Student: The target, a DNA polymerase beta domain protein region from Aminomonas paucivorans, has this sequence: MTGGALDGVASEGVIRGILEEVLKGSPVRVWLFGSRARGDARPLSDWDLFLQMPEGGAVPPDLLARLAEALEASVVPCFVDLVDGARASEGLREKVRKEGLLWRDW

The starting antibody Fv, with a heavy chain (HC) and a light chain (LC), is: VH: EVQLVESGGGLVQPGGSLRLSCAASGFTVSFYDMHWVRQAPGKGLEWVGWIDARRGDTNYADSVKGRFTISADTSKNTAYLQMNSLRAEDTAVYYCARLAPQVRVRGISLNYFAYWGQGTLVTVSS VL: DIQMTQSPSSLSASVGDRVTITCRASQDISNDLAWYQQKPGKAPKLLIYSASYLKSGVPSRFSGSGSGTDFTLTISSLQPEDFATYYCQQSYSDPYTFGQGTKVEIK

In silico complex, binder last:
């Protein structure tokens, strides 16, 4: 396997490492949701991340941009969706409550 | 770290052919949109075309359509630009660049070229 | 195809001057616009993405604004190292076209 695709376990490690570094000192809670959280993901399935500020506040746009930049620079081959919880629909919030896995606490 | 290295440039006569290579490291070519951008001496940047190896899609600028072909070889982690029926106006430095909006955020566009090769010069002259 | 028109084509300015370069798209491209700096013999370097977000590591004297069809790159206090050619580029739809460039020369 020459330069082969990063598998799901390795991709999770890369993504979580980036979250820790970029969000260090920030009060942003992160949930994994979607197929990766349910356990029915395919190898090329998206990574769905739900970002939550205290008291329903919006994630600062510059922080979102920094996080997006770092993830774009990574070796993760799949799409990564970053959802600001303050802008999420109630249906999406309920989906995260039902199936989300907490990746980063406050 | 992401790196892109072009090679294969040189002097060629009009009507000739040349194949450029873009060797990638730090990522897997087949999961990203790979683009070619050229710059004639003293001129601006001109988009040439791209390949989305995940879907197998390509698209080309009208100025090169039918003459240039973009491909990728996953075993070598390399994208290629095959140039046929070359003309004097194809003389340029050719860059490869990675554009893959693998991160999606509402309200922020991440479709940009942050990673470029150093370029390879193609001169089409009699 | 979406045409990108930059103004001016070139300019001369002194160190410390405020420099403004404009870019107009032939149709609404929302905020799908990037600005690049290019020095002779080098590949372009990304400065601004999504019309107004400063790429990490780029000096804060650079800023971008606009949406829709009219966009602006501003250098608040020109430095000697800012002598370069600047390009806007739309990423709304392929072909991902560039502006023709603006050459900034230090007086």
């Amino acid at each position: 396997m020459t330069g082969g695709a990063l598998d799901g376990v390795a991709s999770e490690g890369v993504i979580r490492g980036i979250l820790e570094e970029v969000l260090k000192g920030s009060p942003v809670r992160v949930w994994l949701f979607g197929s990766r959280a349910r356990g029915d993901a395919r190898p090329l399935s998206d990574w769905d991340l739900f970002l939550q500020m205290p008291e329903g506040g919006a994630v600062p746009p510059d922080l979102l941009a920094r996080l997006a930049e770092a993830l774009e620079a990574s070796v993760v081959p799949c799409f990564v969706d970053l959802v600001d919880g303050a802008r999420a629909s109630e249906g999406l919030r309920e989906k995260v409550r039902k199936e989300g896995l907490l990746w980063r606490d406050w | 770290e992401v790196q892109l290295v072009e090679s294969g440039g040189g002097l060629v006569q009009p009507g000739g052919s040349l194949r450029l290579s873009c060797a990638a490291s730090g990522f897997t070519v087949s999961f990203y949109d790979m683009h070619w951008v050229r710059q004639a001496p003293g001129k601006g940047l001109e988009w040439v075309g791209w390949i989305d190896a995940r879907r197998g899609d390509t698209n080309y600028a009208d100025s090169v359509k039918g003459r240039f072909t973009i491909s990728a070889d996953t075993s070598k982690n390399t994208a290629y630009l095959q140039m046929n029926s070359l003309r004097a106006e194809d003389t340029a430095v050719y860059y490869c660049a990675r554009l893959a909006p693998q991160v999606r955020v509402r309200g922020i566009s991440l479709n940009y070229f942050a990673y470029w090769g150093q370029g390879t010069l193609v001169t089409v002259s009699s | 195809d979406i045409q990108m028109t930059q103004s001016p084509s070139s300019l001369s300015a002194s160190v410390g001057d405020r420099v403004t370069i404009t870019c107009r798209a032939s149709q609404d491209i929302s905020n799908d616009l990037a600005w690049y700096q290019q020095k002779p013999g080098k590949a372009p370097k990304l400065l601004i993405y999504s019309a107004s977000y400063l790429k990490s590591g780029v000096p804060s004297r650079f800023s971008g604004s606009g949406s829709g069809t009219d966009f602006t790159l501003t250098i608040s206090s020109l430095q000697p190292e800012d002598f370069a050619t600047y390009y806007c580029q739309q990423s709304y739809s392929d072909p991902y076209t560039f502006g023709q460039g603006t050459k900034v020369e230090i007086k």

Where do they meet?

Tutor: The site covers a helical stretch of the target from P61 to A73, a loop leading into the V80 to L82 strand, and nearby residues such as L44, D46 and R87. CDR-H3 lies against helix and strand, CDR-H1 reaches the loops, and the LC meets the helix. Numbering is sequential along each chain. Every structure and effect here comes from a computational prediction, with nothing measured.

Student: What does the substitution HC Y112W do? This CDR-H3 tyrosine only grazes the target's E69 and E72.

Tutor: Predicted affinity decreases sharply, and the mutant has no reliable pose. Such light contacts don't explain that, though the larger ring may disturb the base of the loop.

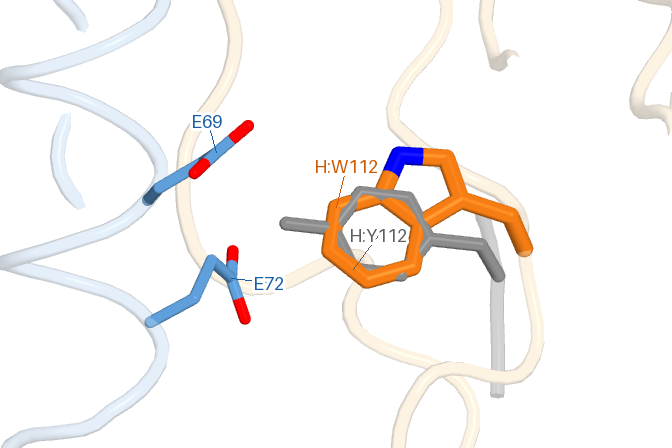
HC Y112W near target E69 and E72, with the old side chain gray, the new one orange and target residues blue. These views use one predicted model apiece and draw its polar contacts as dashes; a bond that most other predictions lack is treated as absent in the text.

Student: And LC Y53R, in CDR-L2? The tyrosine rests on the target's P61 and A65.

Tutor: It ranks far lower, with no dependable placement on the target. Proline and alanine offer a nonpolar surface, which probably suits a flat ring better than a flexible, charged chain.

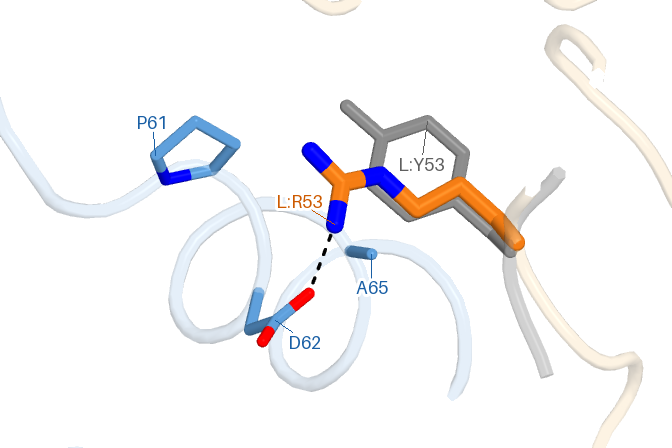
LC Y53R with target P61, D62 and A65.

Student: HC L110 in CDR-H3 sits against the target's A68. How does L110V fare?

Tutor: There is a large decrease in predicted affinity, and the binding arrangement becomes uncertain. Valine is shorter and branches next to the backbone, so it may fit poorly against the helix.

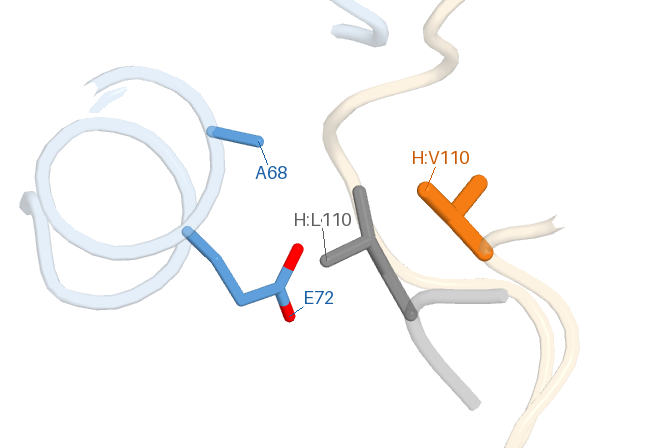
HC L110V beside target A68 and E72.

Student: LC S56 hydrogen-bonds to the target's E69 through both backbone and side chain. What about S56H?

Tutor: The rank is about the same. Histidine keeps only the backbone bond, suggesting that the serine hydroxyl contributes little.

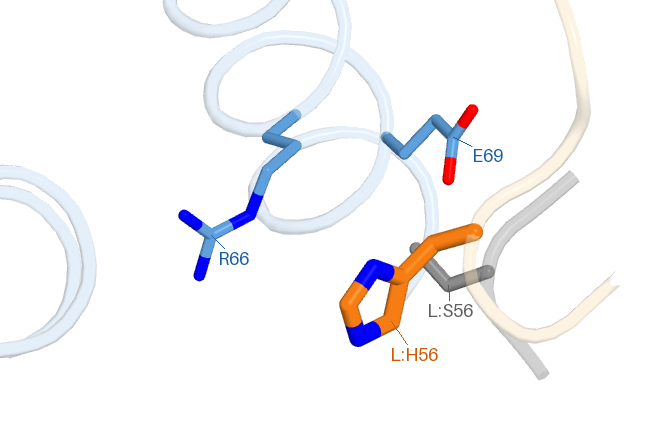
LC S56H near target R66 and E69.

Student: LC Y49, a framework residue, also hydrogen-bonds to E69. What happens with Y49V?

Tutor: That mutant ranks much lower, and its position on the target is unresolved. Valine has neither the hydroxyl nor the ring's reach, and either loss could matter.

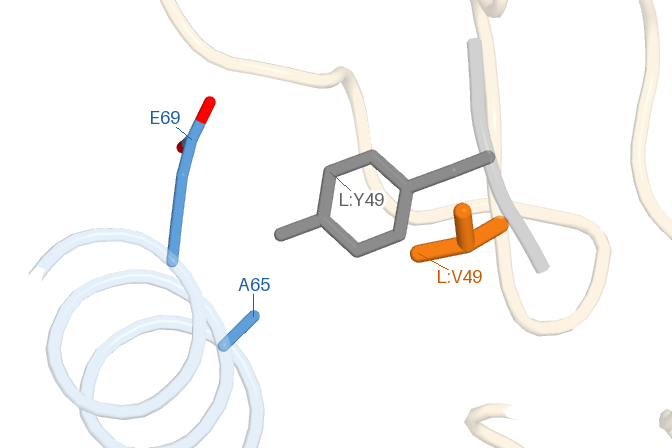
LC Y49V with target A65 and E69.

Student: In CDR-H1, HC F31 nestles against the target's A5, L44 and P77. What does F31N give?

Tutor: Predicted affinity decreases. Asparagine merely brushes P77, and a small polar side chain probably cannot cover this hydrophobic patch.

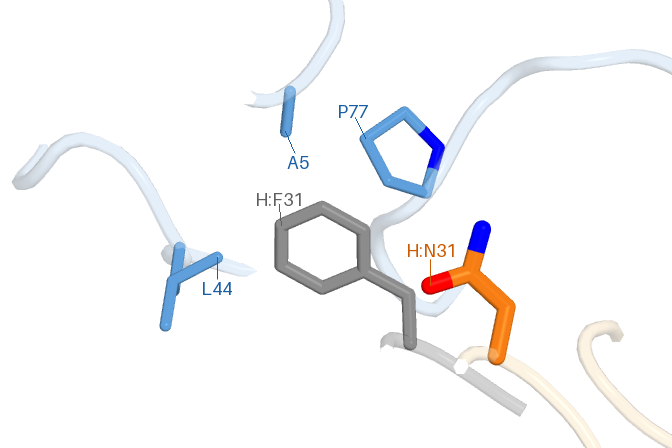
HC F31N among target A5, L44 and P77.

Student: What if LC Y53, the ring on P61 and A65, takes a negative charge with Y53E?

Tutor: It ranks far lower and yields no trustworthy pose. Both charges fare badly here, which points to the loss of the tyrosine's packing as the shared cause.

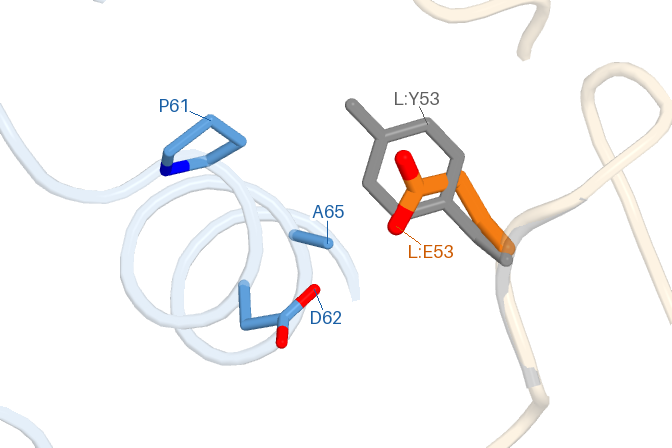
LC Y53E overlaid on the starting pose, with target P61, D62 and A65.

Student: HC R106 in CDR-H3 lies close to the target's R87. How does R106W compare?

Tutor: Predicted affinity increases, and this mutant becomes the current lead. Tryptophan lies against R87. It likely helps to replace two neighboring positive charges with an aromatic ring beside an arginine, a commonly favorable pairing.

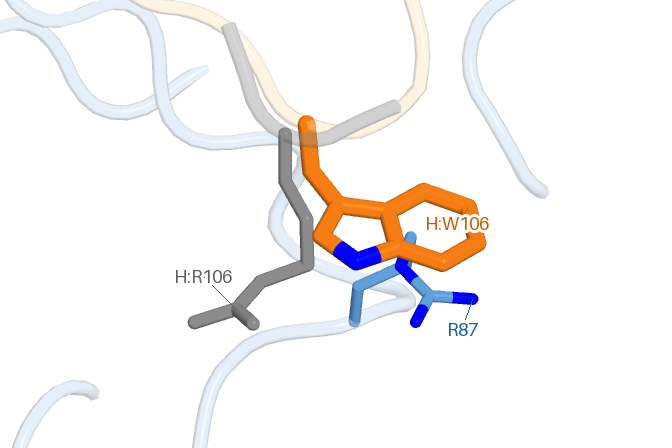
HC R106W beside target R87.

Student: On that background, what about HC R54F? This CDR-H2 arginine makes only glancing contact with the target's F79.

Tutor: It ranks lower than the current lead. The phenylalanine finds no lasting contact with the target, although HC Q102 gains packing against E72. These small shifts don't account for the decrease.

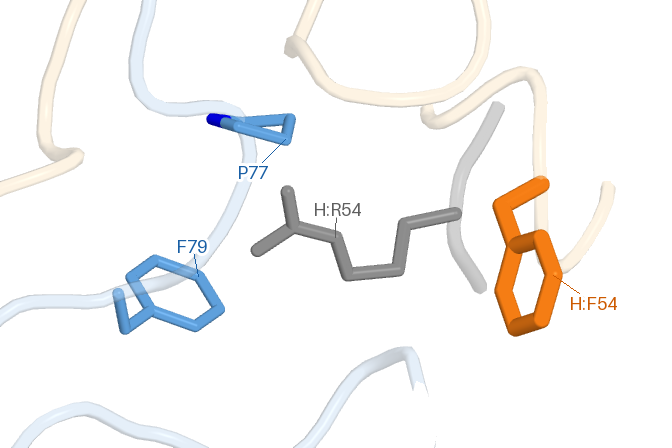
HC R54F near target P77 and F79.

Student: HC R104 forms salt bridges with the target's D46 and D81, leans on F79, and pairs backbone to backbone with V80 and L82. What does R104K do?

Tutor: Predicted affinity decreases. Lysine retains the backbone pairing and the D46 salt bridge, but leaves F79 and only presses against D81. Positive charge alone seems insufficient, and the lost polar bond to D81 may matter.

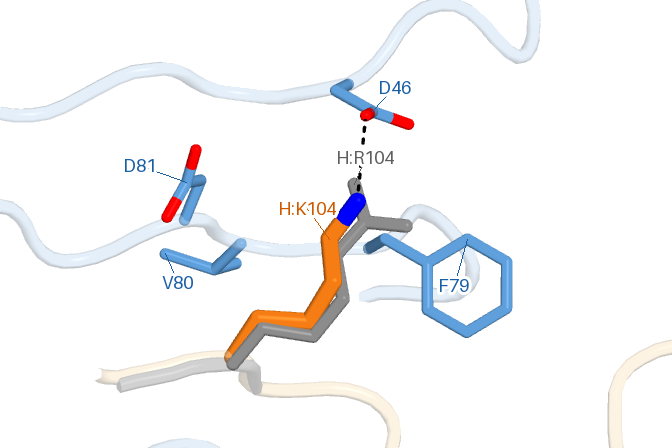
HC R104K with target D46, F79, V80 and D81.

Student: HC V103 is tucked among the target's A68, L71, E72 and L82, with a backbone hydrogen bond to E72. And V103R?

Tutor: The mutant ranks far lower, with no convincing docked structure. This snug, mostly hydrophobic pocket probably cannot house a long, charged side chain, even with E72 nearby.

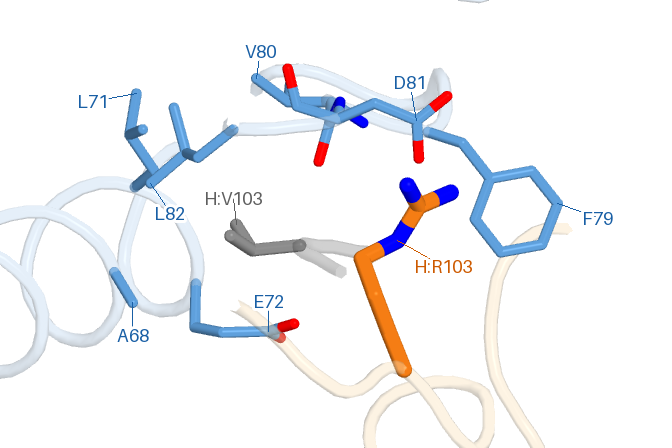
HC V103R overlaid on the current lead's pose, with target A68, L71, E72 and L82.

Student: How about HC L110I, at the leucine that touches the target's A68?

Tutor: Predicted affinity decreases steeply, and no pose is well supported. Isoleucine matches leucine in size but, like valine, branches next to the backbone. That suggests shape matters here beyond hydrophobicity.

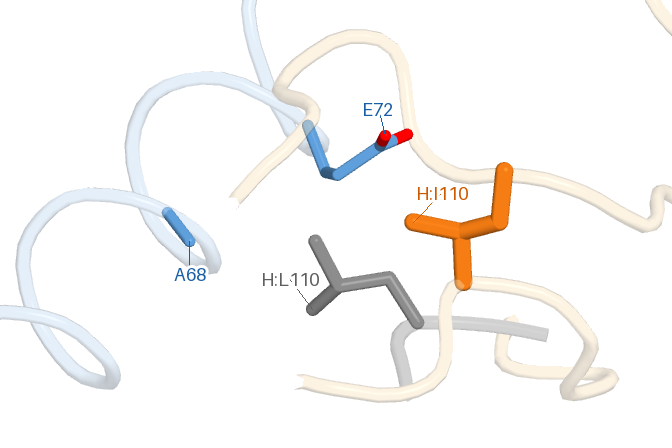
HC L110I overlaid on the current lead's pose, beside target A68 and E72.

Student: HC P101 in CDR-H3 just skims the target's E72 and F79. What comes of P101N?

Tutor: It ranks higher and joins R106W in the current lead. The asparagine's backbone hydrogen-bonds to E72, and HC A100 now packs against that glutamate too. Proline has no backbone NH to donate, so the gain may come from supplying one, more than from the asparagine side chain.

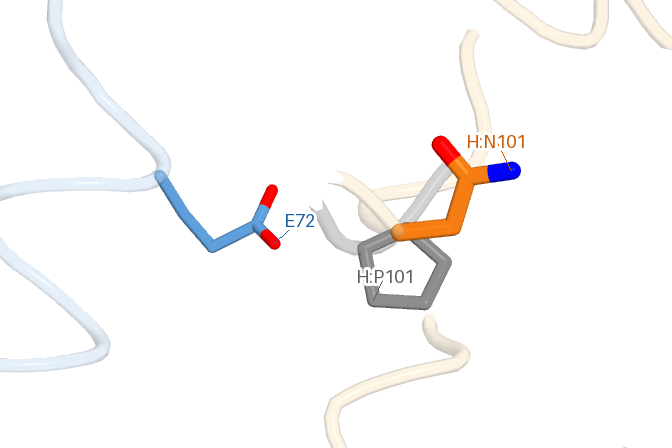
HC P101N beside target E72.

Student: In this lead, HC Q102 uses its backbone to bond with the target's E72 and V80, and its side chain to bond with the P77 backbone. What about Q102R?

Tutor: Predicted affinity increases, so Q102R is carried forward too. Arginine keeps both backbone bonds and packs against E72 and F79, while the P77 bond goes, as does one from HC R98 to the E72 backbone. The added packing may outweigh those losses, and a positive charge plausibly suits this acidic neighborhood.

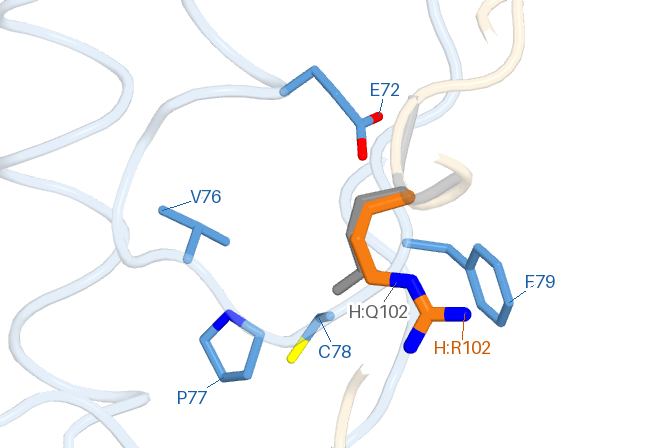
HC Q102R with target E72, P77 and F79.

Student: With HC R102 lying against E72 and F79, what does R102F do?

Tutor: It ranks much lower than the current lead. Phenylalanine preserves both backbone bonds and packs against P77 and F79, but no longer against E72. The contacts hardly explain so large a drop, though a flexible, polar side chain may fit here better than a rigid ring.

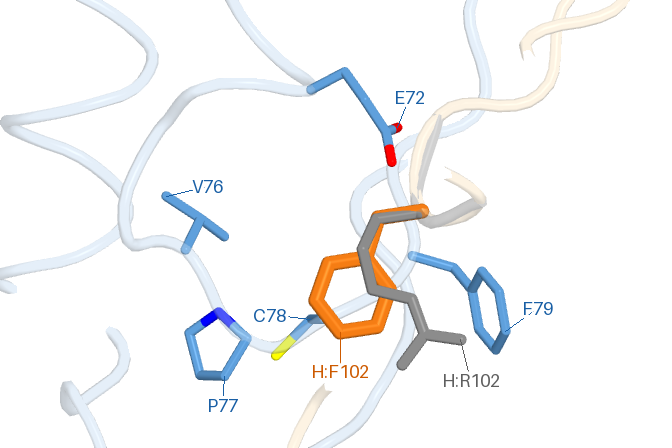
HC R102F with target E72, P77 and F79.

Student: HC T28 in CDR-H1 is now only faintly in contact with the target's G3 and G4. What of T28L?

Tutor: Predicted affinity is essentially unchanged, and the threonine stays. Leucine does settle against G4, but a glycine near the chain's end probably offers little to grip.

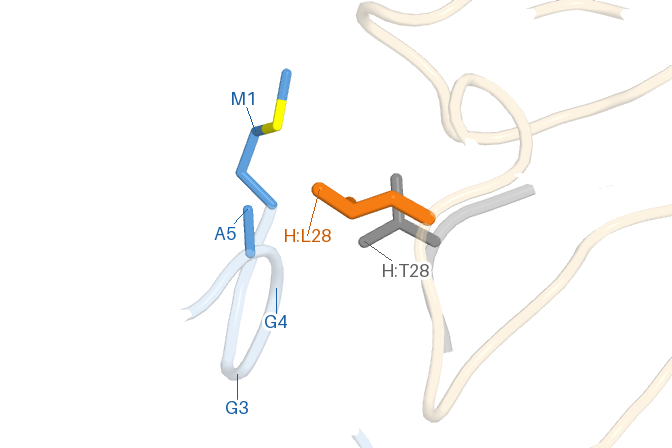
HC T28L near target G3, G4 and A5.

Student: HC R104 still bridges D46 and D81, touches F79 and pairs with the strand. How does R104N fare?

Tutor: It ranks about level with the current lead, which is retained. Asparagine loses both salt bridges and the F79 contact, yet keeps the backbone pairing and hydrogen-bonds to D81. Apparently this position does not require a charge.

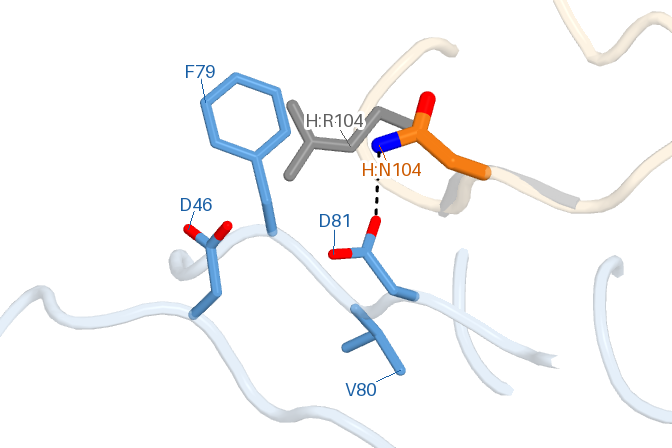
HC R104N with target D46, F79, V80 and D81.

Student: And HC R104H, replacing the same arginine between those aspartates?

Tutor: Predicted affinity holds roughly steady, so arginine remains. Histidine also pairs with V80 and L82 and hydrogen-bonds to D81. Arginine, asparagine and histidine all make a polar bond to D81, whereas lysine does not, which may explain why lysine alone ranks lower.

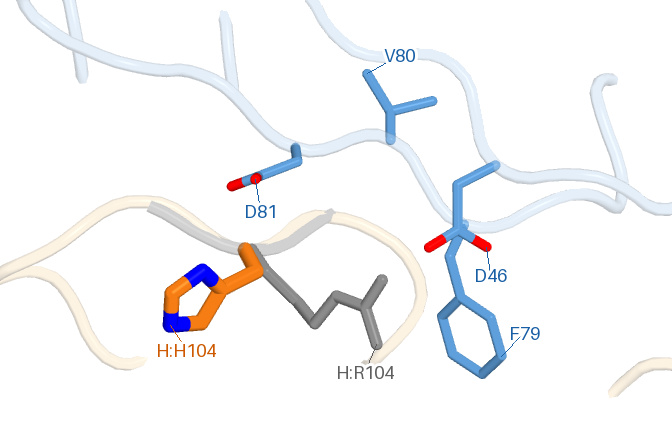
HC R104H with target D46, F79, V80 and D81.

Student: Which design comes out best overall?

Tutor: HC P101N+Q102R+R106W ranks far higher than the start, and its interface is predicted with confidence. Its sequence is: VH: EVQLVESGGGLVQPGGSLRLSCAASGFTVSFYDMHWVRQAPGKGLEWVGWIDARRGDTNYADSVKGRFTISADTSKNTAYLQMNSLRAEDTAVYYCARLANRVRVWGISLNYFAYWGQGTLVTVSS VL: DIQMTQSPSSLSASVGDRVTITCRASQDISNDLAWYQQKPGKAPKLLIYSASYLKSGVPSRFSGSGSGTDFTLTISSLQPEDFATYYCQQSYSDPYTFGQGTKVEIK

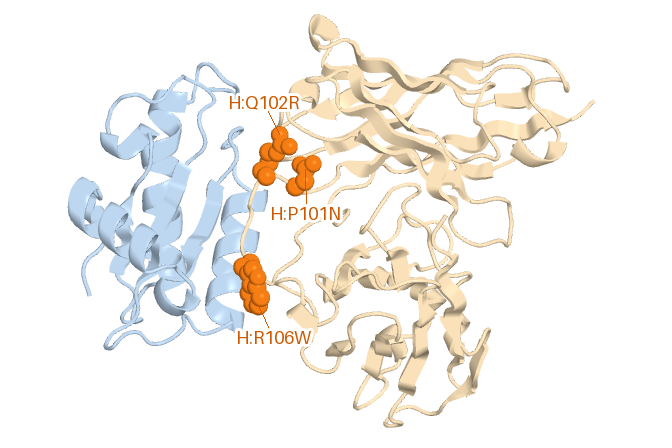
The whole final complex, with the target pale blue, the binder pale orange and the side chains that differ from the start as orange spheres.

Student: So what does this target want from a binder?

Tutor: The predictions favor a CDR-H3 that pairs its backbone with the target's V80 and L82 and offers backbone hydrogen bonds to E72. Along that loop, they prefer asparagine to proline at HC 101, arginine at 102 and a compact hydrophobic residue like valine at 103. At HC 104 they favor a side chain that bonds to D81, charged or not, and at 106 a tryptophan against the target's R87.

Around this core, they favor HC L110 on A68, HC F31 on the A5, L44 and P77 patch, and tyrosines at LC 49 and 53 against the helix. HC Y112 and R54 are best kept despite their sparse contacts, while HC 28 and LC 56 each tolerate the substitution tried.

The predictions argue against charge at HC 103 or LC 53, valine or isoleucine at HC 110, phenylalanine at HC 102, lysine at HC 104, and an arginine facing the target's R87.